# Designing a nanobody against ribosomal protein bL17

An arginine that projects from a helix toward a cluster of acidic binder side chains is the most distinctive residue of this site. It belongs to the target, large ribosomal subunit protein bL17 from the Parcubacteria group, where further arginines border a leucine-rich patch. The binder is a 126-residue nanobody (VHH). All structures and binding effects described here are computed, not measured.

Target sequence: MRHRKEGKKFNRKTGARRSFLRNLVGDVVRHGKIETTEARAKALRPLVEHLVTIAKRGDLASRRILLRRLHNKNVVERLLDEVGPRYADRKGGYMRVLKLGKTRKRDGVRLARLEFV

Starting binder: QVQLQESGGGLVQAGGSLRLSCAASGGVEGLQSMAWFRQAPGKAREFAAGILLFNGNTDYEDSVKGRFTISRDNAKNTMYLQMNSLKPEDTAVYYCAADDDVSLEVERDPEDYAYWGKGTQVTVSS

Modelled complex:
Amino acid sequence: MRHRKEGKKFNRKTGARRSFLRNLVGDVVRHGKIETTEARAKALRPLVEHLVTIAKRGDLASRRILLRRLHNKNVVERLLDEVGPRYADRKGGYMRVLKLGKTRKRDGVRLARLEFV
Amino acid sequence: QVQLQESGGGLVQAGGSLRLSCAASGGVEGLQSMAWFRQAPGKAREFAAGILLFNGNTDYEDSVKGRFTISRDNAKNTMYLQMNSLKPEDTAVYYCAADDDVSLEVERDPEDYAYWGKGTQVTVSS
Repeated sequence: MRHRKEGKKFNRKTGARRSFLRNLVGDVVRHGKIETTEARAKALRPLVEHLVTIAKRGDLASRRILLRRLHNKNVVERLLDEVGPRYADRKGGYMRVLKLGKTRKRDGVRLARLEFV
Repeated sequence: QVQLQESGGGLVQAGGSLRLSCAASGGVEGLQSMAWFRQAPGKAREFAAGILLFNGNTDYEDSVKGRFTISRDNAKNTMYLQMNSLKPEDTAVYYCAADDDVSLEVERDPEDYAYWGKGTQVTVSS
């Protein structure tokens, strides 16, 4: 049994914000697109593009990195087996943000779609 | 598995500078974020500066902004904190922290970091 559990205590970092973000990324990977606020779409684009870059390596180290980041075997397998190979010959720019020309009623925030190219 | 080792602490006069280093080893390829926290005697551990590794975005606690600069050398797996214009209130144990979970912003809560160093003492004399 370990002494003071500093490392173990830090496993409790699955807060609602982190879980929401992991699920949001999973939805993008599974469905190829997501509709959300323009600000969130723009922030997610480089994050997802970086995951694609990792997935394109296709090795065991890449699988471990993706698992530690996303905590979802099915999403990681789709990245490795489908998304990575889809962009094997492309050197970046795997996602685009499309403005939807509408706003969310409750607060007027602009909406956009983040999708694979 | 990830291990973090701080260095560069010491005694310095007010107005002086120090550069802290945090060397990371073990499963470092998976790290997503790194940060410096500090703990003054009798106080809670507080965020000082952080960096997201995938995009290089940084964030700073207000009292250090403009004086501290966080950076990383990817080839050496080492994070740095350049501390300029040091004040006596900067006296604390400085901890390196890291995490591998997904994030869109630099996390400021110690509970959001899975890996920690043992800390290095910084003492700023009047």

Residues are numbered sequentially along each chain, not by an antibody scheme, which makes that arginine R18. Each candidate is built on the baseline, the best design so far, and compared with it.

## Candidate 1: D101K

Binder D101, in CDR3, lies against target R18 and forms salt bridges with R18 and R22. Following D101K, the binder is predicted to bind the target far more weakly.

No reliable bound arrangement emerges. The likely reason is charge reversal, since lysine puts a positive group between arginines that previously shared a carboxylate. The starting design remains the baseline.

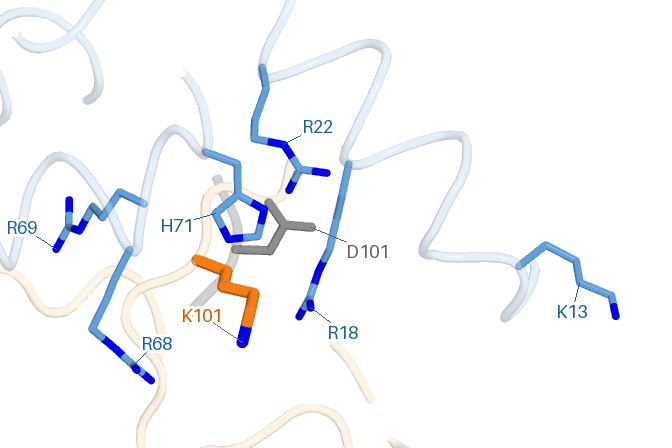
D101K near target R18, R22 and R69, with the old side chain gray, the new one orange and target residues blue. The close-ups each come from a single predicted structure, whose polar contacts are dashed; a bond that most other predictions lack is treated as absent in the text.

## Candidate 2: D99Y

Binder D99, in CDR3, forms salt bridges with target K13 and R18. With D99Y in place, the binder is expected to underperform the baseline.

Tyrosine only grazes R18. Binder G27 and V102 lose backbone hydrogen bonds to target R68 and R69 respectively, and V102 leaves target R22. Binder D112 gains contact with target T14, which apparently cannot offset these losses and the missing charge. D99 stays.

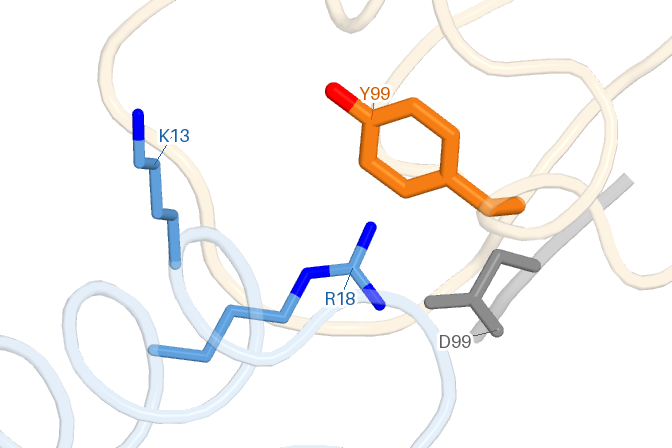
D99Y beside target K13 and R18.

## Candidate 3: F54S

Binder F54, in CDR2, rests on target P46, L47 and H50. Once F54S is introduced, the design becomes a much weaker binder in the prediction.

The complex cannot be modelled with confidence. A small, polar serine probably leaves this largely nonpolar helix face uncovered. The substitution is dropped.

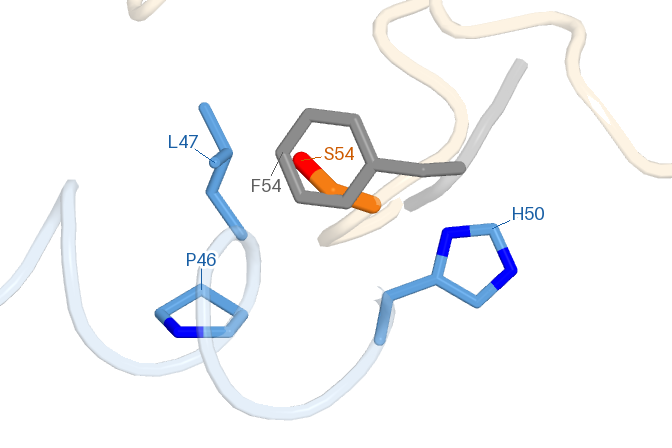
F54S beside target P46, L47 and H50.

## Candidate 4: G27Y and D101I

Binder G27, in CDR1, makes a backbone hydrogen bond to target R68, while binder D101 pairs with target R18 and R22. With G27Y and D101I, the modelled binder appears to bind far less tightly.

Its position on the target is uncertain. Isoleucine cannot form salt bridges, and tyrosine may restrict a loop that glycine keeps flexible, so either could be responsible. Neither is kept.

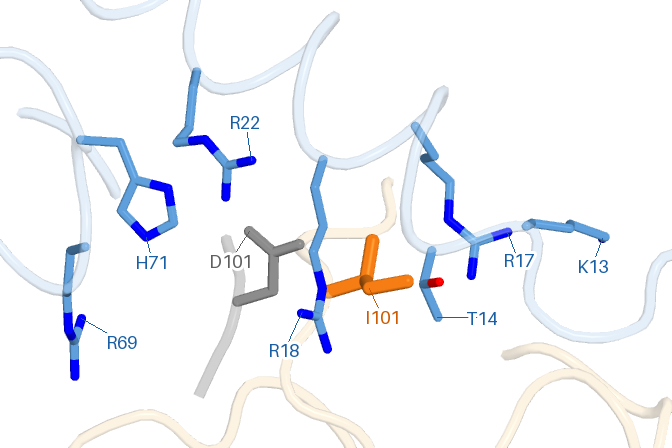
D101I with target residues including R17, R18 and R22.

## Candidate 5: F54A

This substitution trims the binder ring covering target P46, L47 and H50 to a methyl group. If F54A is introduced, binding is predicted to weaken sharply.

No dependable pose results. Alanine is nonpolar, so the loss with serine probably reflects the missing ring more than the added hydroxyl. The baseline is unchanged.

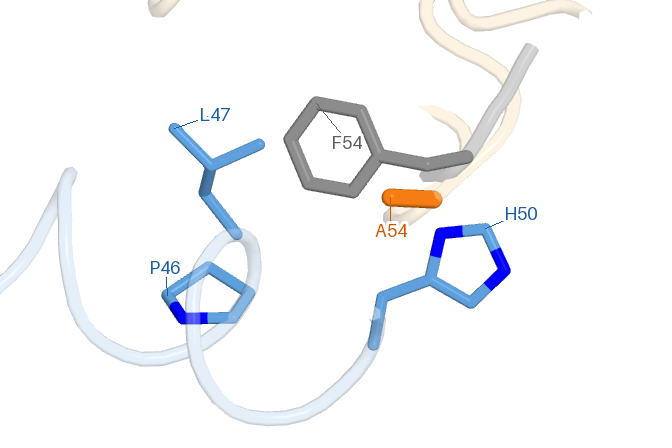
F54A next to target P46, L47 and H50.

## Candidate 6: V102A

Binder V102, in CDR3, sits among target L21, R22, L47 and R69, and its backbone hydrogen-bonds to that of R69. Following V102A, the binder is computed to bind far more weakly.

It has no convincing placement on the target. Alanine retains the backbone groups, so the likely cost is an underfilled hydrophobic pocket. V102 is retained.

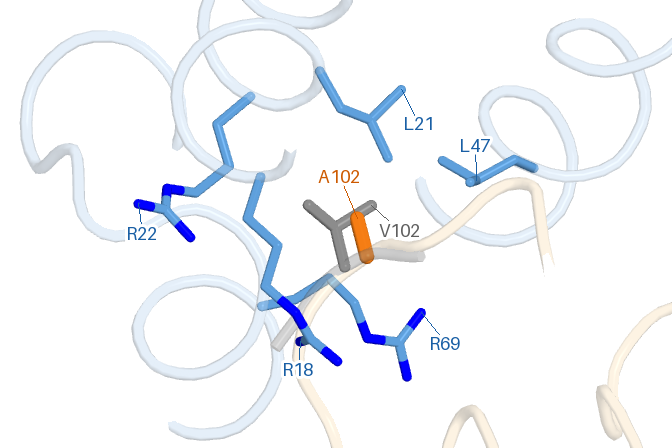
V102A among target L21, R22, L47 and R69.

## Candidate 7: Y113F

Binder Y113, in CDR3, has no persistent contact with the target. With Y113F in place, the binder is predicted to outbind the baseline.

Phenylalanine also makes no lasting contact, so the contacts do not explain the gain. Removing the hydroxyl might change how the loop settles. Y113F enters the baseline.

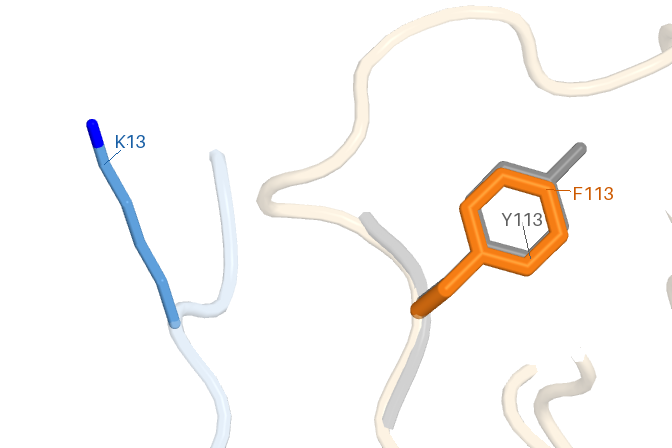
Y113F shown with target K13.

## Candidate 8: F54I and Y115D

In this baseline, binder F54 touches target P46 and L47, while binder Y115, in CDR3, has no regular target partner. Once F54I and Y115D are introduced, the design is expected to become a far weaker binder.

The prediction yields no trustworthy complex. Isoleucine may fit the helix face poorly, or aspartate may disturb CDR3, and this pair cannot separate the two. Both are discarded.

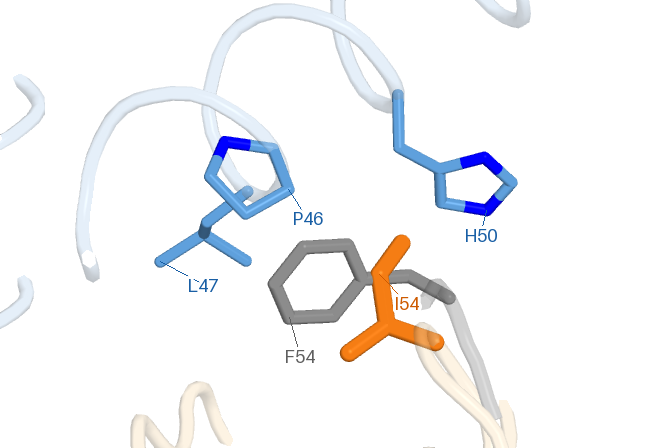
F54I beside target P46, L47 and H50.

## Candidate 9: E29W

Binder E29, in CDR1, forms a salt bridge with target R57 and leans on target I65. With E29W, the binder appears in the prediction to hold the target much less tightly.

No clear binding mode remains. Tryptophan removes the charge that pairs with R57, and its bulk may be hard to accommodate. E29 stays.

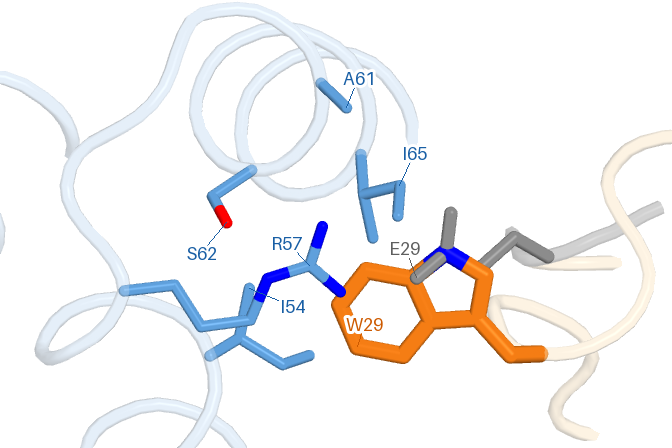
E29W with target residues including R57, A61 and I65.

## Candidate 10: G30S

Binder G30, in CDR1, makes a backbone hydrogen bond to target R69. If G30S is introduced, binding is expected to stay about the same.

Serine keeps that bond, touches target I65 and R68, and hydrogen-bonds to R68. These additions may only repay the cost of displacing water or losing glycine's flexibility. The baseline keeps G30.

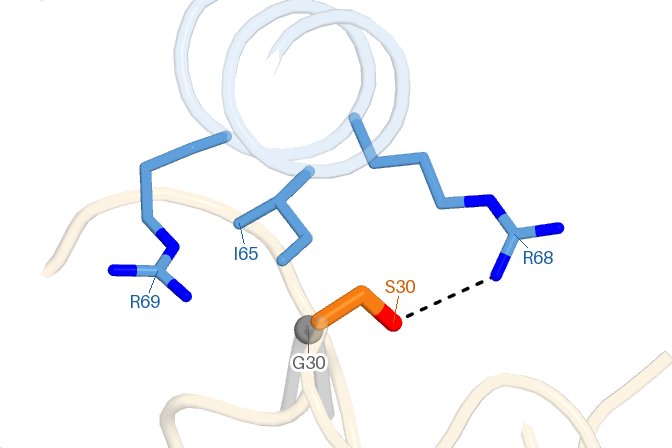
G30S beside target I65, R68 and R69.

## Candidate 11: D100E

In the baseline, binder D100, in CDR3, lies against target R68 and makes a backbone hydrogen bond to target R69. Following D100E, the binder is predicted to bind more strongly.

Glutamate preserves these contacts and forms a salt bridge with R68, which aspartate makes in the starting design but not in this baseline. The extra methylene probably brings the charge within easier reach. D100E is carried forward.

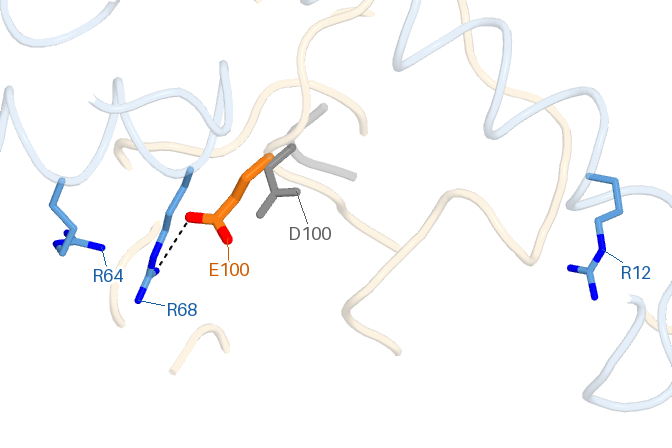
D100E with target R12, R64 and R68.

## Candidate 12: F54P

Binder F54 here covers target P46, L47 and H50. With F54P in place, the binder is computed to fall far short of the baseline.

The binder cannot be placed reliably. Proline's small ring probably cannot replace a broad aromatic face, and it may also distort the CDR2 backbone. F54 remains.

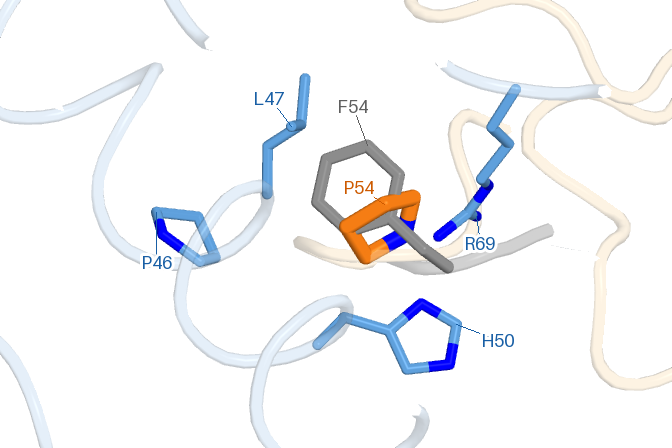
F54P near target P46, L47, H50 and R69.

## Candidate 13: E107W and E111V

In CDR3, binder E107 forms salt bridges with target R17 and R18 and rests against R18, while binder E111 now has no consistent contact. Once E107W and E111V are introduced, the design becomes a much weaker predicted binder.

No well-defined complex is found. Losing the E107 salt bridges is a plausible cause, but neither substitution is tested alone, and both remove negative charge near a basic surface. The baseline stands.

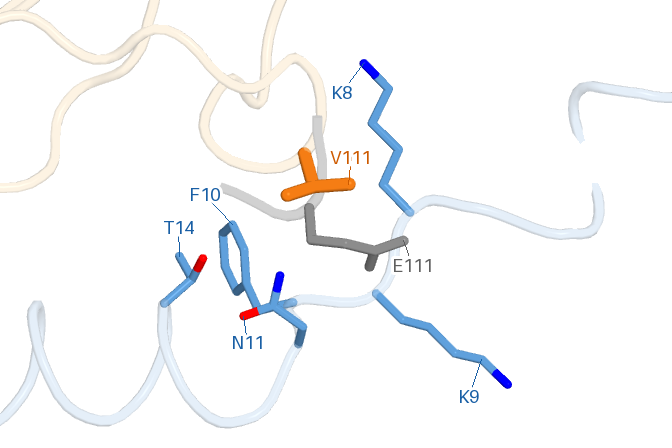
E111V with target K8, K9, F10, N11 and T14.

## Candidate 14: Q32F and V102I

Binder Q32, in CDR1, touches target R69. Binder V102 sits among target L21, R22, L47 and R69, with backbone hydrogen bonds to R18 and R69. With Q32F and V102I, the modelled binder appears to bind more tightly.

F32 reaches target L47 as well as R69. I102 keeps valine's packing partners and the bond to R18 but loses the backbone bond to R69, while binder L31 gains one to that arginine. Fuller hydrophobic packing around L47 may explain the gain, though neither substitution can be credited alone. Both join the baseline.

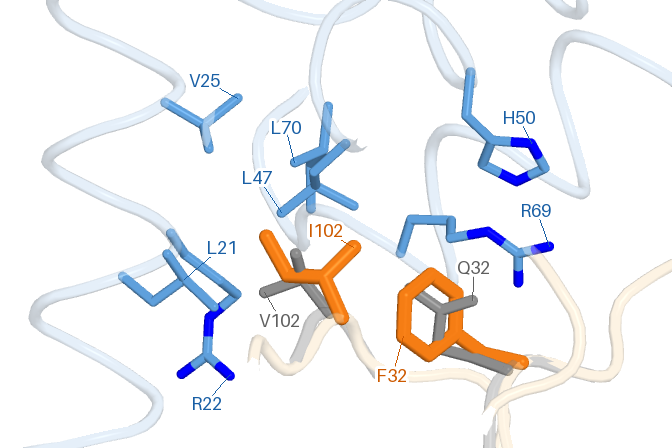
Q32F and V102I with target residues including L21, R22, L47 and R69.

## Candidate 15: F54I

Isoleucine replaces binder F54, which spans target P46, L47 and H50, this time with no accompanying substitution. If F54I is introduced, binding is predicted to weaken greatly.

The binder shifts, and I54 touches only H50. Hydrophobicity alone seems insufficient, as a branched side chain does not reproduce the reach of the flat ring. The baseline keeps F54.

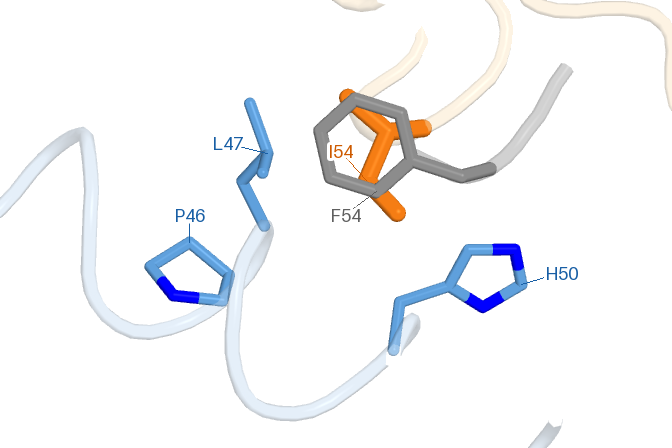
F54I with target P46, L47 and H50.

## Candidate 16: E111D and F113Y

Neither binder E111 nor F113 holds a stable target contact, and F113Y restores the starting residue. Following E111D and F113Y, the binder is expected to bind about as strongly as before.

D111 just brushes target R12, and Y113 has no lasting partner. The substitutions may offset each other, or phenylalanine may matter less in this background; the contacts do not say which. Neither is adopted.

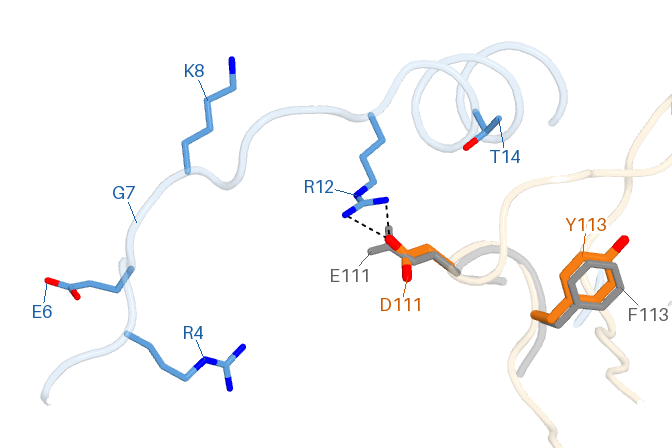
E111D and F113Y with target residues including K8, R12 and T14.

## Candidate 17: E29D and D101K

Binder E29 pairs with target R57 and touches I65, while binder D101 bridges target R18 and R22. With E29D and D101K in place, the binder is predicted to underperform the baseline by a wide margin.

The shorter D29 loses R57 and only skims target I65 and R69. K101 keeps a backbone hydrogen bond to R18 and lies against target R18 and H71, but its positive charge sits close to that of R18 and the salt bridges are gone. Repulsion would agree with candidate 1, while the share due to E29D is unknown. Neither is carried forward.

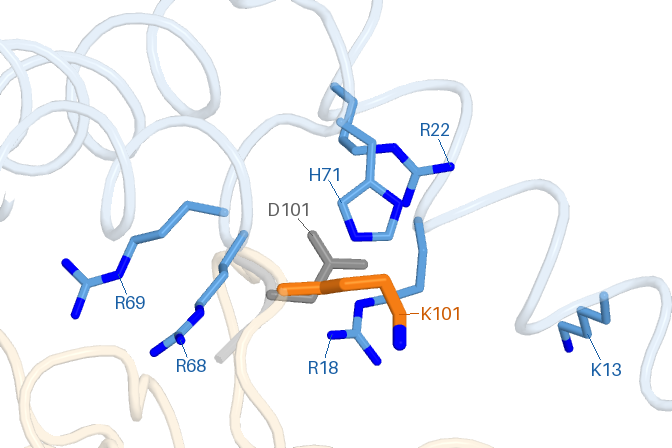
D101K near target R18, R22 and H71.

## The final design

The best design is candidate 14, which carries Q32F, D100E, V102I and Y113F. It is predicted to bind far better than the starting binder, and its interface is modelled with confidence.

Final binder: QVQLQESGGGLVQAGGSLRLSCAASGGVEGLFSMAWFRQAPGKAREFAAGILLFNGNTDYEDSVKGRFTISRDNAKNTMYLQMNSLKPEDTAVYYCAADEDISLEVERDPEDFAYWGKGTQVTVSS

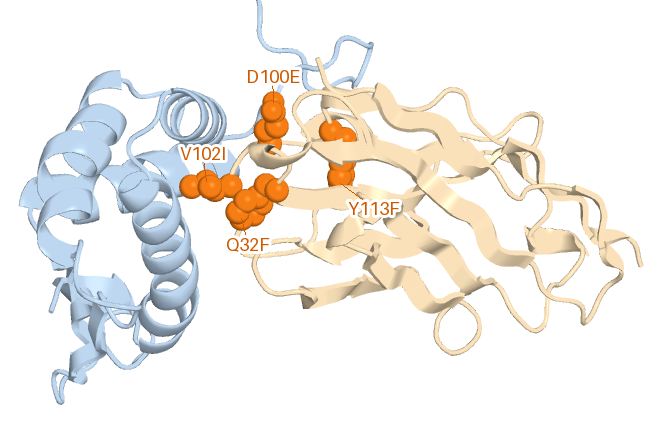
The final complex, with the target pale blue, the binder pale orange and side chains that differ from the start as orange spheres.

## What this target wants

The predictions favor acidic side chains facing the target's arginines. Binder D99, D101, E107 and D112 surround target R18, with D101 also reaching R22, and E107 and D112 reaching R17. Glutamate suits binder position 100, opposite target R68, and position 29, opposite target R57.

They also favor substantial nonpolar side chains around target L47. Binder position 54 does best with phenylalanine, and position 102 with valine or isoleucine, the latter tested only alongside F32. Binder L104 covers target L21, A43, L44 and L47 but is never varied. Binder F113 is favored in one background for reasons the contacts leave open.

The predictions argue against positive charge at binder position 101, exchanging salt-bridging acids for bulky neutral residues, shrinking position 102, and giving up the aromatic ring at position 54.